A nanobody against a DUF6188 family protein from Thermocrispum

The surface that the nanobody covered was made largely of beta strands and their adjoining loops. Valine, methionine and phenylalanine side chains lay there among threonines, several acidic residues, an arginine and a lysine, so that oily and charged groups were close neighbours. It belonged to a DUF6188 family protein from Thermocrispum, and the sequence used may represent only one domain.

Target sequence: MDLGVAGQFIAEATGEFALVVRTDGGVEVRVESDFTVSGNRGTVTYSPDTITDSTVFNWLVGKRIIAAVVDDAGALTMTLADGTKISVPPDEEFEAWTLAGPGARKIVSMPGGELTVFSGDK

Starting nanobody: DVQLQASGGGSVQAGGSLRLSCVASQNITDNDLLGWYRQVPGSQRERVALILLDITKYAGSVEGRFTISRDNAKNSIYLQMNNLKPEDSAVYYCRALITESYWGQGTQVTVSS

Backbone model:
């Protein structure tokens, strides 16, 4: 599934007890489970419940999203123009990630990776 | 913009019960992801319960003791907390995912031995 955010820019990125990315297209992606960030400096795995510095992801601000796709298992991969890749596998206990957008559009990676999709005001 | 007002916290002896409420300033629907989180000072906020459509999920530490529910006619989210333990002491926050995440201001729960 394509999240429909390709070409949008990251307007906000915070890392408190979750990774929260907000785009210039009015989309929020919130990651509440373990995720990886990979790029030219290697790969780092984060656990949101251990992130205490909300600014740790400020370097993402201003980057352009070139792809954001979800596989059949419910794993999210977001690829940025600079080669950065954010990967979110499904979570067995809680939602791994959520998307919210204009018109109350929502996508929820339910426990186990099944997606629940609400198209919004359509 | 949506505002969430949390209430129902307080002090209770271990084994007691409390019911938390969270009232939204706008309509909530079955399509909104609703949840309760809790946070002990100095620790990260942790997920406690969620509800979406008819699906409910709970943290293992509270399963069987806590029940999340909603009343869309009253724009309200509830957390019934039974058989409370000292480790349940925290500030409890409600969350509603609508066009973005909206958070309540928190309500303190204190459980004495």
């Amino acid at each position: 599934m394509d999240l429909g955010v390709a070409g949008q820019f990251i307007a906000e990125a915070t890392g408190e007890f979750a990774l929260v990315v907000r785009t210039d297209g009015g989309v929020e992606v919130r990651v509440e489970s373990d995720f990886t960030v990979s790029g030219n400096r290697g790969t780092v795995t984060y656990s949101p419940d251990t992130i205490t510095d909300s600014t740790v992801f400020n370097w993402l601000v201003g980057k352009r999203i070139i792809a954001a796709v979800v596989d059949d298992a419910g794993a999210l991969t977001m690829t940025l123009a600079d080669g950065t890749k954010i990967s979110v596998p499904p979570d067995e206990e809680f939602e791994a990630w959520t998307l919210a957008g204009p018109g109350a559009r929502k996508i929820v990676s339910m426990p186990g990776g099944e997606l629940t999709v609400f198209s919004g005001d359509k | 913009d949506v505002q969430l007002q949390a209430s129902g916290g307080g002090s209770v002896q271990a084994g007691g019960s409390l019911r938390l409420s969270c009232v939204a300033s706008q309509n909530i629907t079955d399509n909104d992801l609703l949840g309760w989180y809790r946070q002990v000072p100095g620790s990260q906020r942790e997920r406690v319960a969620l509800i979406l459509l008819d699906i409910t999920k709970y943290a293992g530490s509270v399963e069987g003791r806590f029940t999340i529910s909603r009343d869309n006619a009253k724009n309200s989210i509830y957390l019934q907390m039974n058989n409370l333990k000292p480790e349940d002491s925290a500030v409890y926050y409600c969350r509603a995912l609508i066009t973005e995440s909206y958070w309540g201001q928190g309500t303190q729960v204190t459980v004495s031995s």

All structures and effects described here were computed, with a prediction rather than an assay deciding each outcome. Residues are numbered sequentially along each chain, without an antibody numbering scheme. Each design made one edit to the incumbent, the best binder up to that point. The starting nanobody met the target with its framework as well as its three variable loops, CDR1, CDR2 and CDR3.

The binder with K57R, in CDR2, was predicted to bind the target about as avidly as the incumbent. Lysine had rested against the target's Pro111, and arginine, also long and positively charged, did the same. Elsewhere, binder Glu100 lost its salt bridge to target Arg22 at no evident cost. The starting nanobody remained the incumbent.

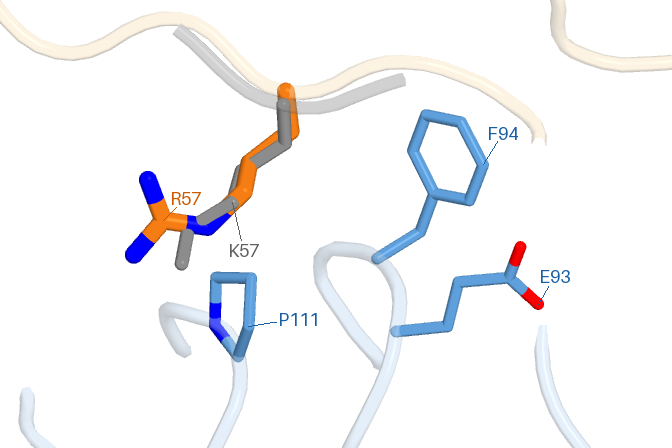
K57R near target Glu93, Phe94 and Pro111, with the old side chain in gray, the new one in orange and target residues in blue. These views use one predicted model apiece and draw its polar contacts as dashes; the text counts only contacts that most of the models share.

Introduced into CDR2, L52F was a large setback for predicted binding. Leu52 had sat against a mostly nonpolar patch formed by the target's Val108, Thr116 and Phe118. With phenylalanine there, the binder could not be placed reliably on the target. A rigid ring may have been too bulky for a site that accommodated leucine, and the edit was dropped.

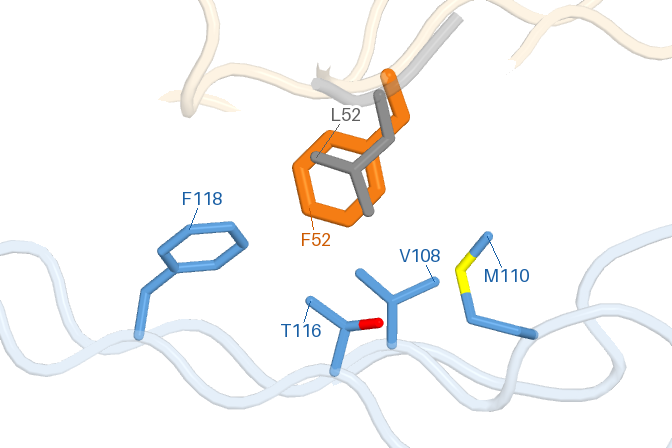
L52F beside target Val108, Met110, Thr116 and Phe118.

The model suggested that L52Y severely hindered recognition of the target. Leucine's fit against the same patch again gave way to an uncertain complex. Tyrosine adds a hydroxyl to the phenylalanine ring, and the similar result pointed to the ring's size and shape as the likely difficulty. Leu52 stayed.

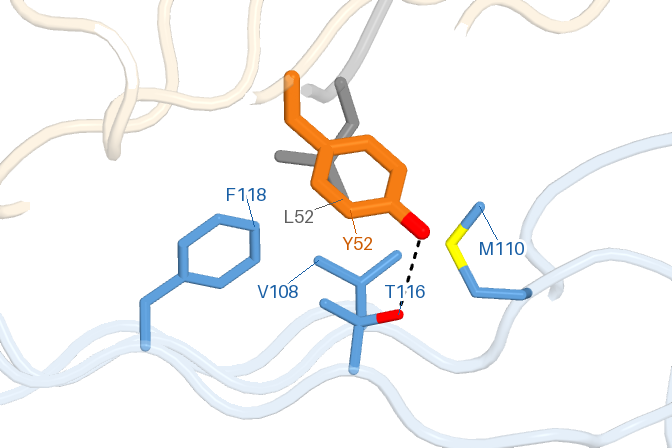
L52Y beside target Val108, Met110, Thr116 and Phe118.

L97S, in CDR3, gave what was predicted to be a poorer binder than the incumbent. Leu97 had lain across the target's Thr98, Ala100 and the side of Lys106, whereas serine made only a backbone hydrogen bond to Lys106. Binder Arg95 also lost its hydrogen bond to target Thr98. The new bond apparently could not repay the loss of nonpolar packing, and leucine was retained.

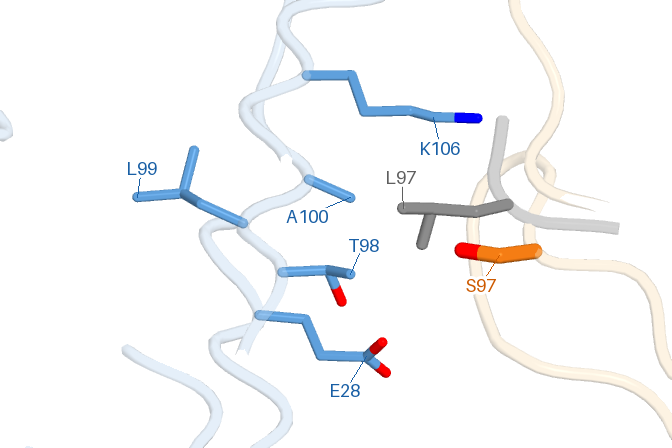
L97S among target Glu28, Thr98, Leu99, Ala100 and Lys106.

With T99G, further along CDR3, computed binding got worse. Threonine had leaned on the target's Ala104, while glycine merely grazed Ala100, and the binder's nearby Leu97 lost its own contact with that alanine. Glycine removes a side chain and frees the backbone, either of which could have loosened the loop. The edit was discarded.

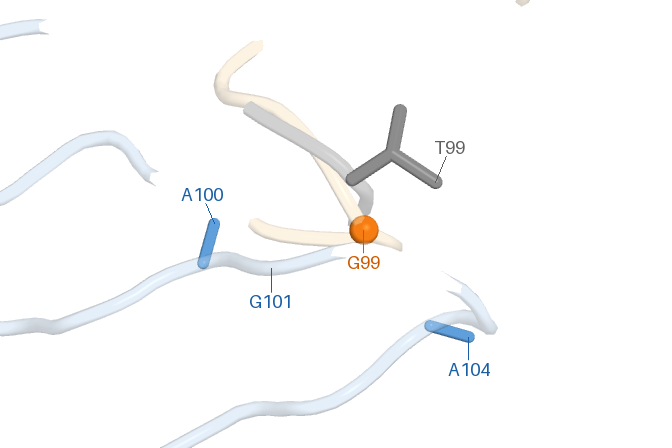
T99G near target Ala100, Gly101 and Ala104.

The binder with N31F, in CDR1, was expected to bind far less avidly than the incumbent. Asn31 had packed against the target's Phe118. Two aromatic rings can pair favorably, but this design yielded no dependable binding arrangement, perhaps because the larger side chain lacked room. Asparagine was kept.

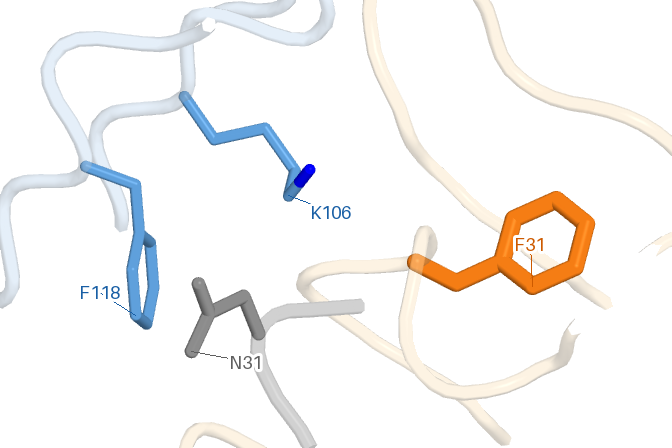
N31F laid onto the earlier design's pose, near target Lys106 and Phe118.

In CDR3, I98F was a setback for modelled binding. Ile98 had only brushed the target's Ala100, Ala104, Arg105 and Lys106, and phenylalanine brushed just Ala100 and Lys106. Elsewhere, binder Arg47 and Arg95 lost hydrogen bonds to target Ser33 and Thr98, respectively. With so little direct contact at stake, an effect on the loop's shape seemed plausible. The starting nanobody was still the incumbent.

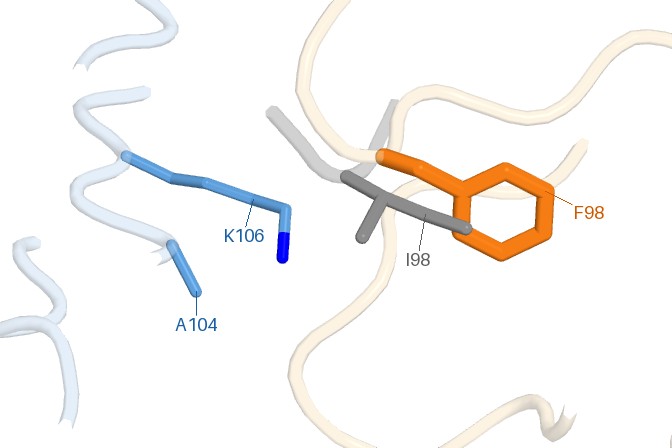
I98F near target Ala104 and Lys106.

The prediction for L50N, in CDR2, was enhanced recognition of the target. Leu50 had packed on the target's Phe94. Asparagine preserved that contact and added a hydrogen bond to the adjacent Glu95, while binder Lys57 came to rest on Phe94 as well. An amide of roughly leucine's size probably suited this boundary between a ring and a carboxylate, since it could touch one and donate a bond to the other. Although binder Arg47 lost its links to target Ser33 and Asp91, this design became the incumbent.

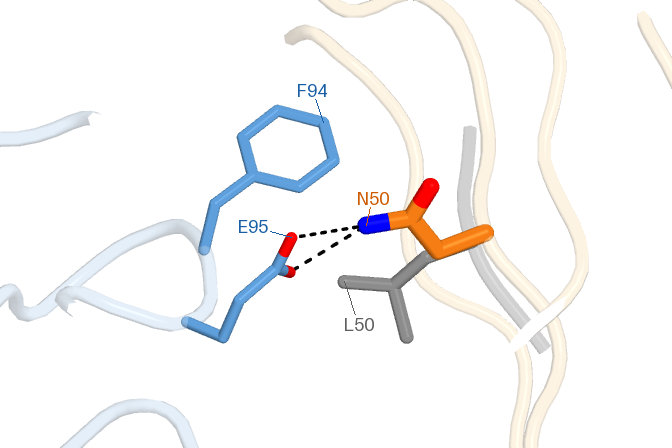
L50N beside target Phe94 and Glu95.

L52M, made on the L50N background, gave a binder computed to be poorer than the incumbent. Leucine now touched the target's Val108, Met110, Thr116 and Phe118, and methionine touched the same residues. Binder Arg47 traded its salt bridge with target Glu32 for one with Asp91. The local contacts did not explain the decline, though a flexible, unbranched chain may have fitted less snugly than leucine. The edit was not kept.

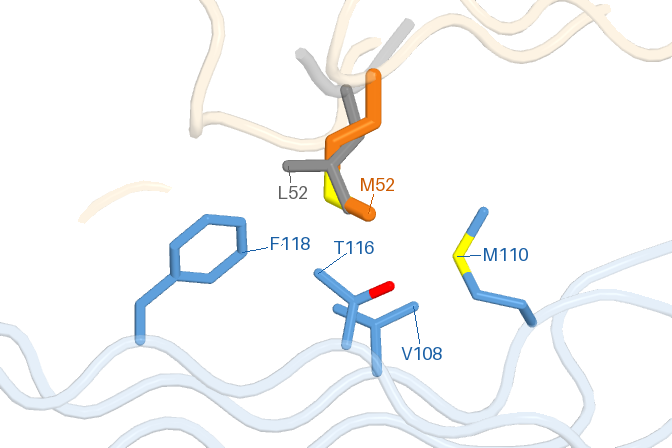
L52M against target Val108, Met110, Thr116 and Phe118.

When it came to L52E, predicted binding got much worse. Leucine's packing was replaced by no trustworthy complex at all. Pressing a carboxylate onto this largely nonpolar patch would strip it of water without offering a compensating charge. Together with the other replacements, this suggested that the site selected for both leucine's shape and its oily character, and Leu52 remained.

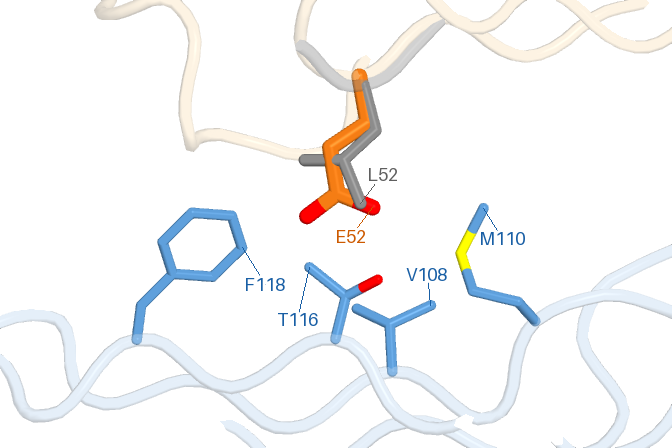
L52E laid onto the earlier design's pose, facing target Val108, Met110, Thr116 and Phe118.

The binder with K57R, now alongside Asn50, was predicted to bind more avidly than the incumbent. Lysine and arginine both packed on the target's Phe94 and Pro111, and binder Ile98 lost a backbone hydrogen bond to target Lys106, so the contacts offered no clear reason for the gain. Arginine's flat guanidinium group may have made better use of Phe94, which position 57 had not reached when the same edit proved neutral. L50N/K57R became the incumbent.

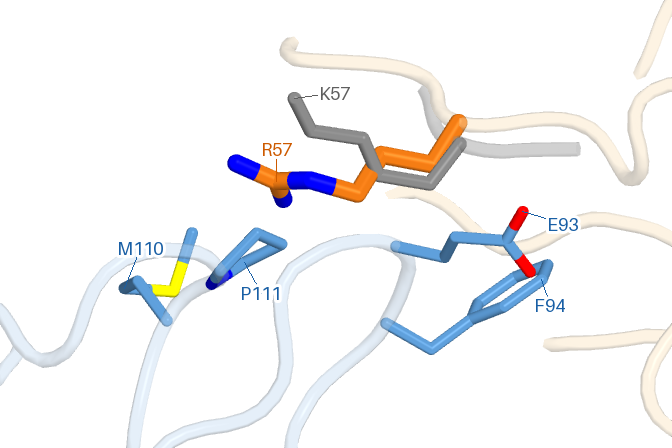
K57R near target Glu93, Phe94, Met110 and Pro111.

Introduced into this binder's CDR3, I98L set predicted binding back. Like phenylalanine before it, leucine kept a faint touch on the target's Ala100 and Lys106 but no longer reached Ala104 or Arg105. Both replacements lack isoleucine's branch next to the backbone, which may have helped to set the loop's conformation, although such slight contacts could not establish this. Ile98 was retained.

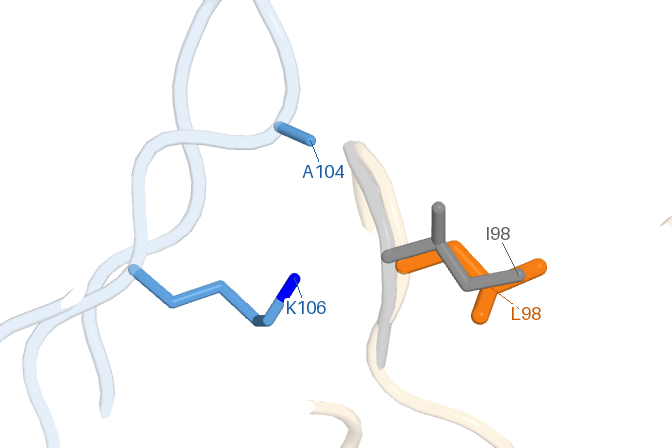
I98L near target Ala104 and Lys106.

The model indicated that N31W greatly hindered recognition. Where asparagine had met the target's Phe118, tryptophan found no lasting partner, and the whole binder shifted. Framework residue Gln44 lost its packing on target Phe17 and its hydrogen bond to the backbone of Ile51. As with phenylalanine, a large ring seemed hard to accommodate here, and the edit was rejected.

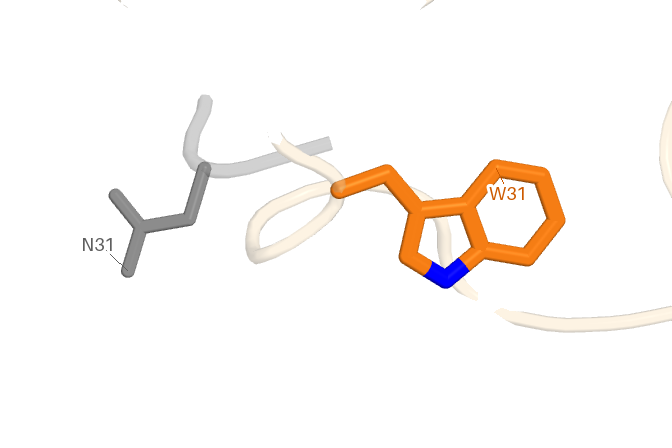
N31W with the old binder laid onto the new pose, and no target residue close enough to be drawn.

L97S on the L50N/K57R background gave a far poorer predicted binder than the incumbent. Serine again exchanged packing on the target's Thr98, Ala100 and Lys106 for a backbone hydrogen bond to Lys106, and binder Thr99 came away from target Ala104. A decline on both backgrounds supported the view that CDR3 needed nonpolar bulk here. Leu97 stayed.

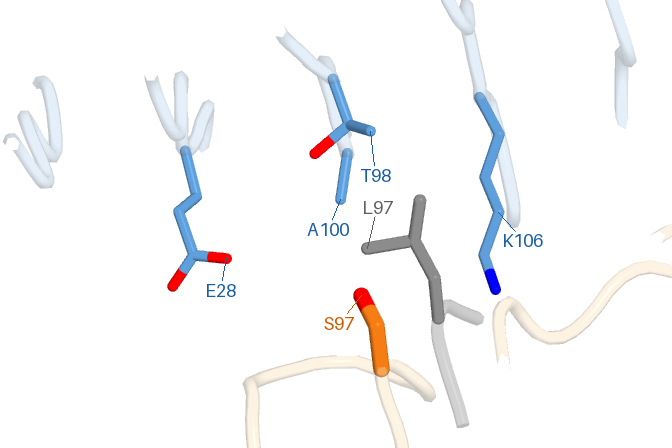
L97S among target Glu28, Thr98, Ala100 and Lys106.

With D32H, in CDR1, modelled binding fell sharply. The binder's Asp32 had formed a salt bridge with the target's Lys106, which histidine, having no negative charge, scarcely touched. Binder Leu97 and Thr99 also lost contact with target Ala100 and Ala104, respectively. The charge pair may therefore have helped to seat CDR3 as well as CDR1, and aspartate was kept.

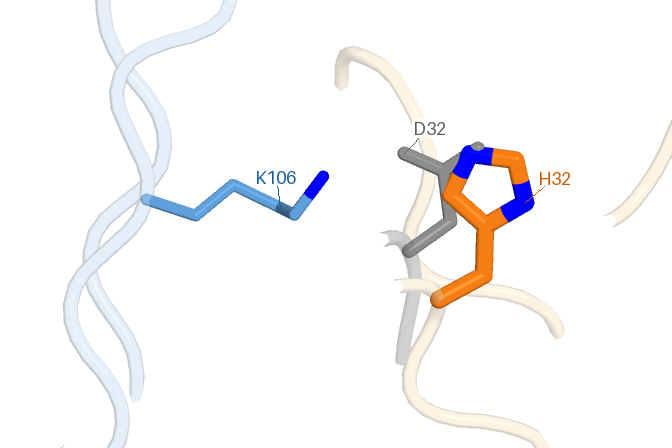
D32H beside target Lys106.

The binder with N31F, this time added to L50N/K57R, was expected to bind far less avidly than the incumbent. Asparagine's contact with the target's Phe118 once more gave way to a complex that could not be modelled with confidence. The CDR2 edits had apparently made no room for a ring in CDR1, and the incumbent was unchanged.

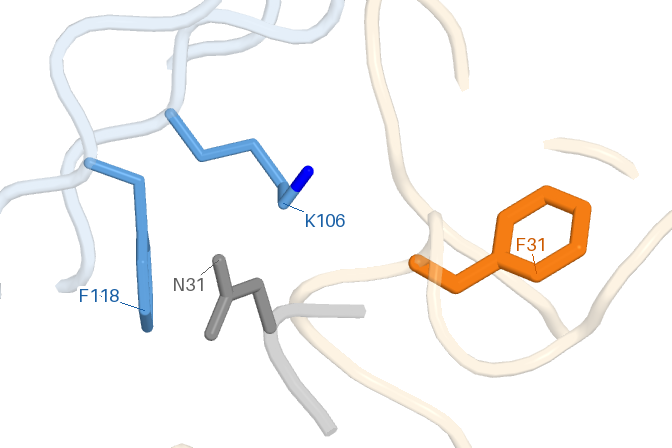
N31F on the L50N/K57R background, laid onto the earlier design's pose near target Lys106 and Phe118.

R95A, at the base of CDR3, was a setback for computed binding. The binder's Arg95 had formed salt bridges with the target's Glu32 and Glu95 and a hydrogen bond with Thr98, while lying close to the like charge of Arg30. Alanine made no sustained contact, and binder Arg47 also lost its bridge to target Glu32. Any relief of repulsion seemed to be outweighed by the lost attractions, so arginine was retained.

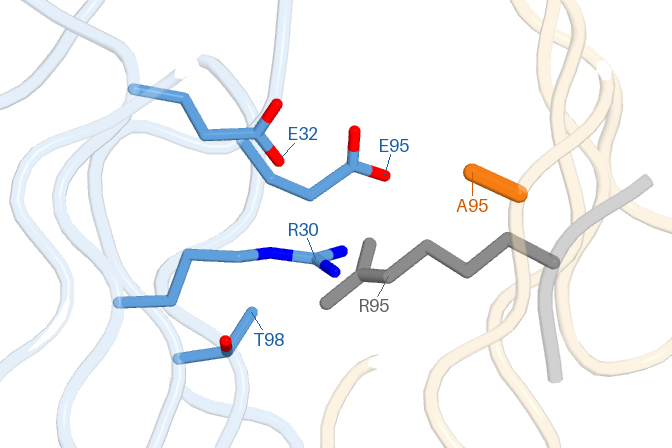
R95A among target Arg30, Glu32, Glu95 and Thr98.

The model suggested that S101W, in CDR3, enhanced recognition of the target. Serine had hydrogen bonded to the target's Glu28. Tryptophan gave that up, packed against Arg30 and Thr98, and formed a hydrogen bond to Thr98. An indole can lie along an arginine side chain while offering a hydrogen bond donor, which probably suited this spot. Binder Arg47 regained target Ser33 and Asp91, while binder Gln44 let go of target Phe17 and Ile51. This design became the incumbent.

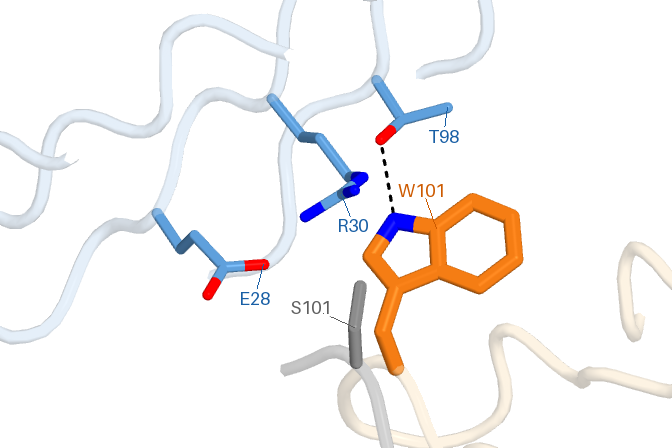
S101W beside target Glu28, Arg30 and Thr98.

The best design overall was L50N/K57R/S101W. It was predicted to bind far better than the starting nanobody, and its interface was modelled with confidence. In that complex, binder Arg57 also formed a salt bridge with target Glu95.

Final nanobody: DVQLQASGGGSVQAGGSLRLSCVASQNITDNDLLGWYRQVPGSQRERVANILLDITRYAGSVEGRFTISRDNAKNSIYLQMNNLKPEDSAVYYCRALITEWYWGQGTQVTVSS

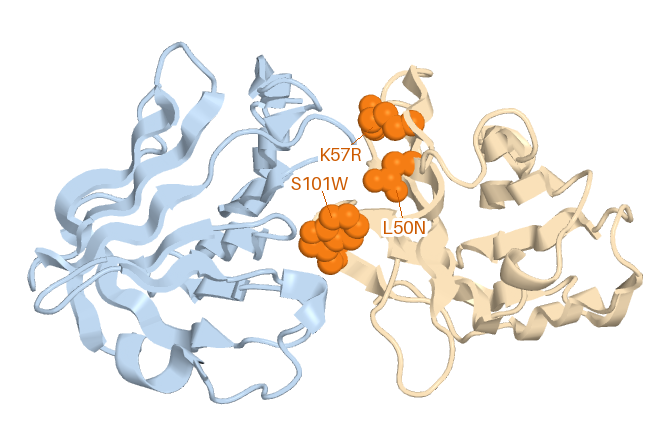
The whole final complex, with the target in pale blue, the binder in pale orange and the side chains that differ from the start as orange spheres.

For this target, the predictions favored a binder that combined closely fitted aliphatic side chains with complementary charges. Binder Leu52 covered the target's Val108, Met110, Thr116 and Phe118, and Leu97 lay on target Thr98 and Lys106. An acid at binder position 32 answered target Lys106, while Arg95 faced the acidic region around target Glu32, as did Arg47, which was never varied. The target's Phe94 and Glu95 were best served by an amide at binder position 50 and, with that in place, arginine at 57. Tryptophan at binder position 101 suited target Arg30 and Thr98.

The same predictions argued against aromatic rings at binder positions 31 and 52, against methionine or glutamate at 52, and against removing the charge at 32 or 95. They also disfavored trimming Leu97 or Thr99, and replacing Ile98 with leucine or phenylalanine despite its light contact. Added bulk was favored only at 101 and, more modestly, at 57, where the larger side chains had target surface to lie against and polar partners within reach.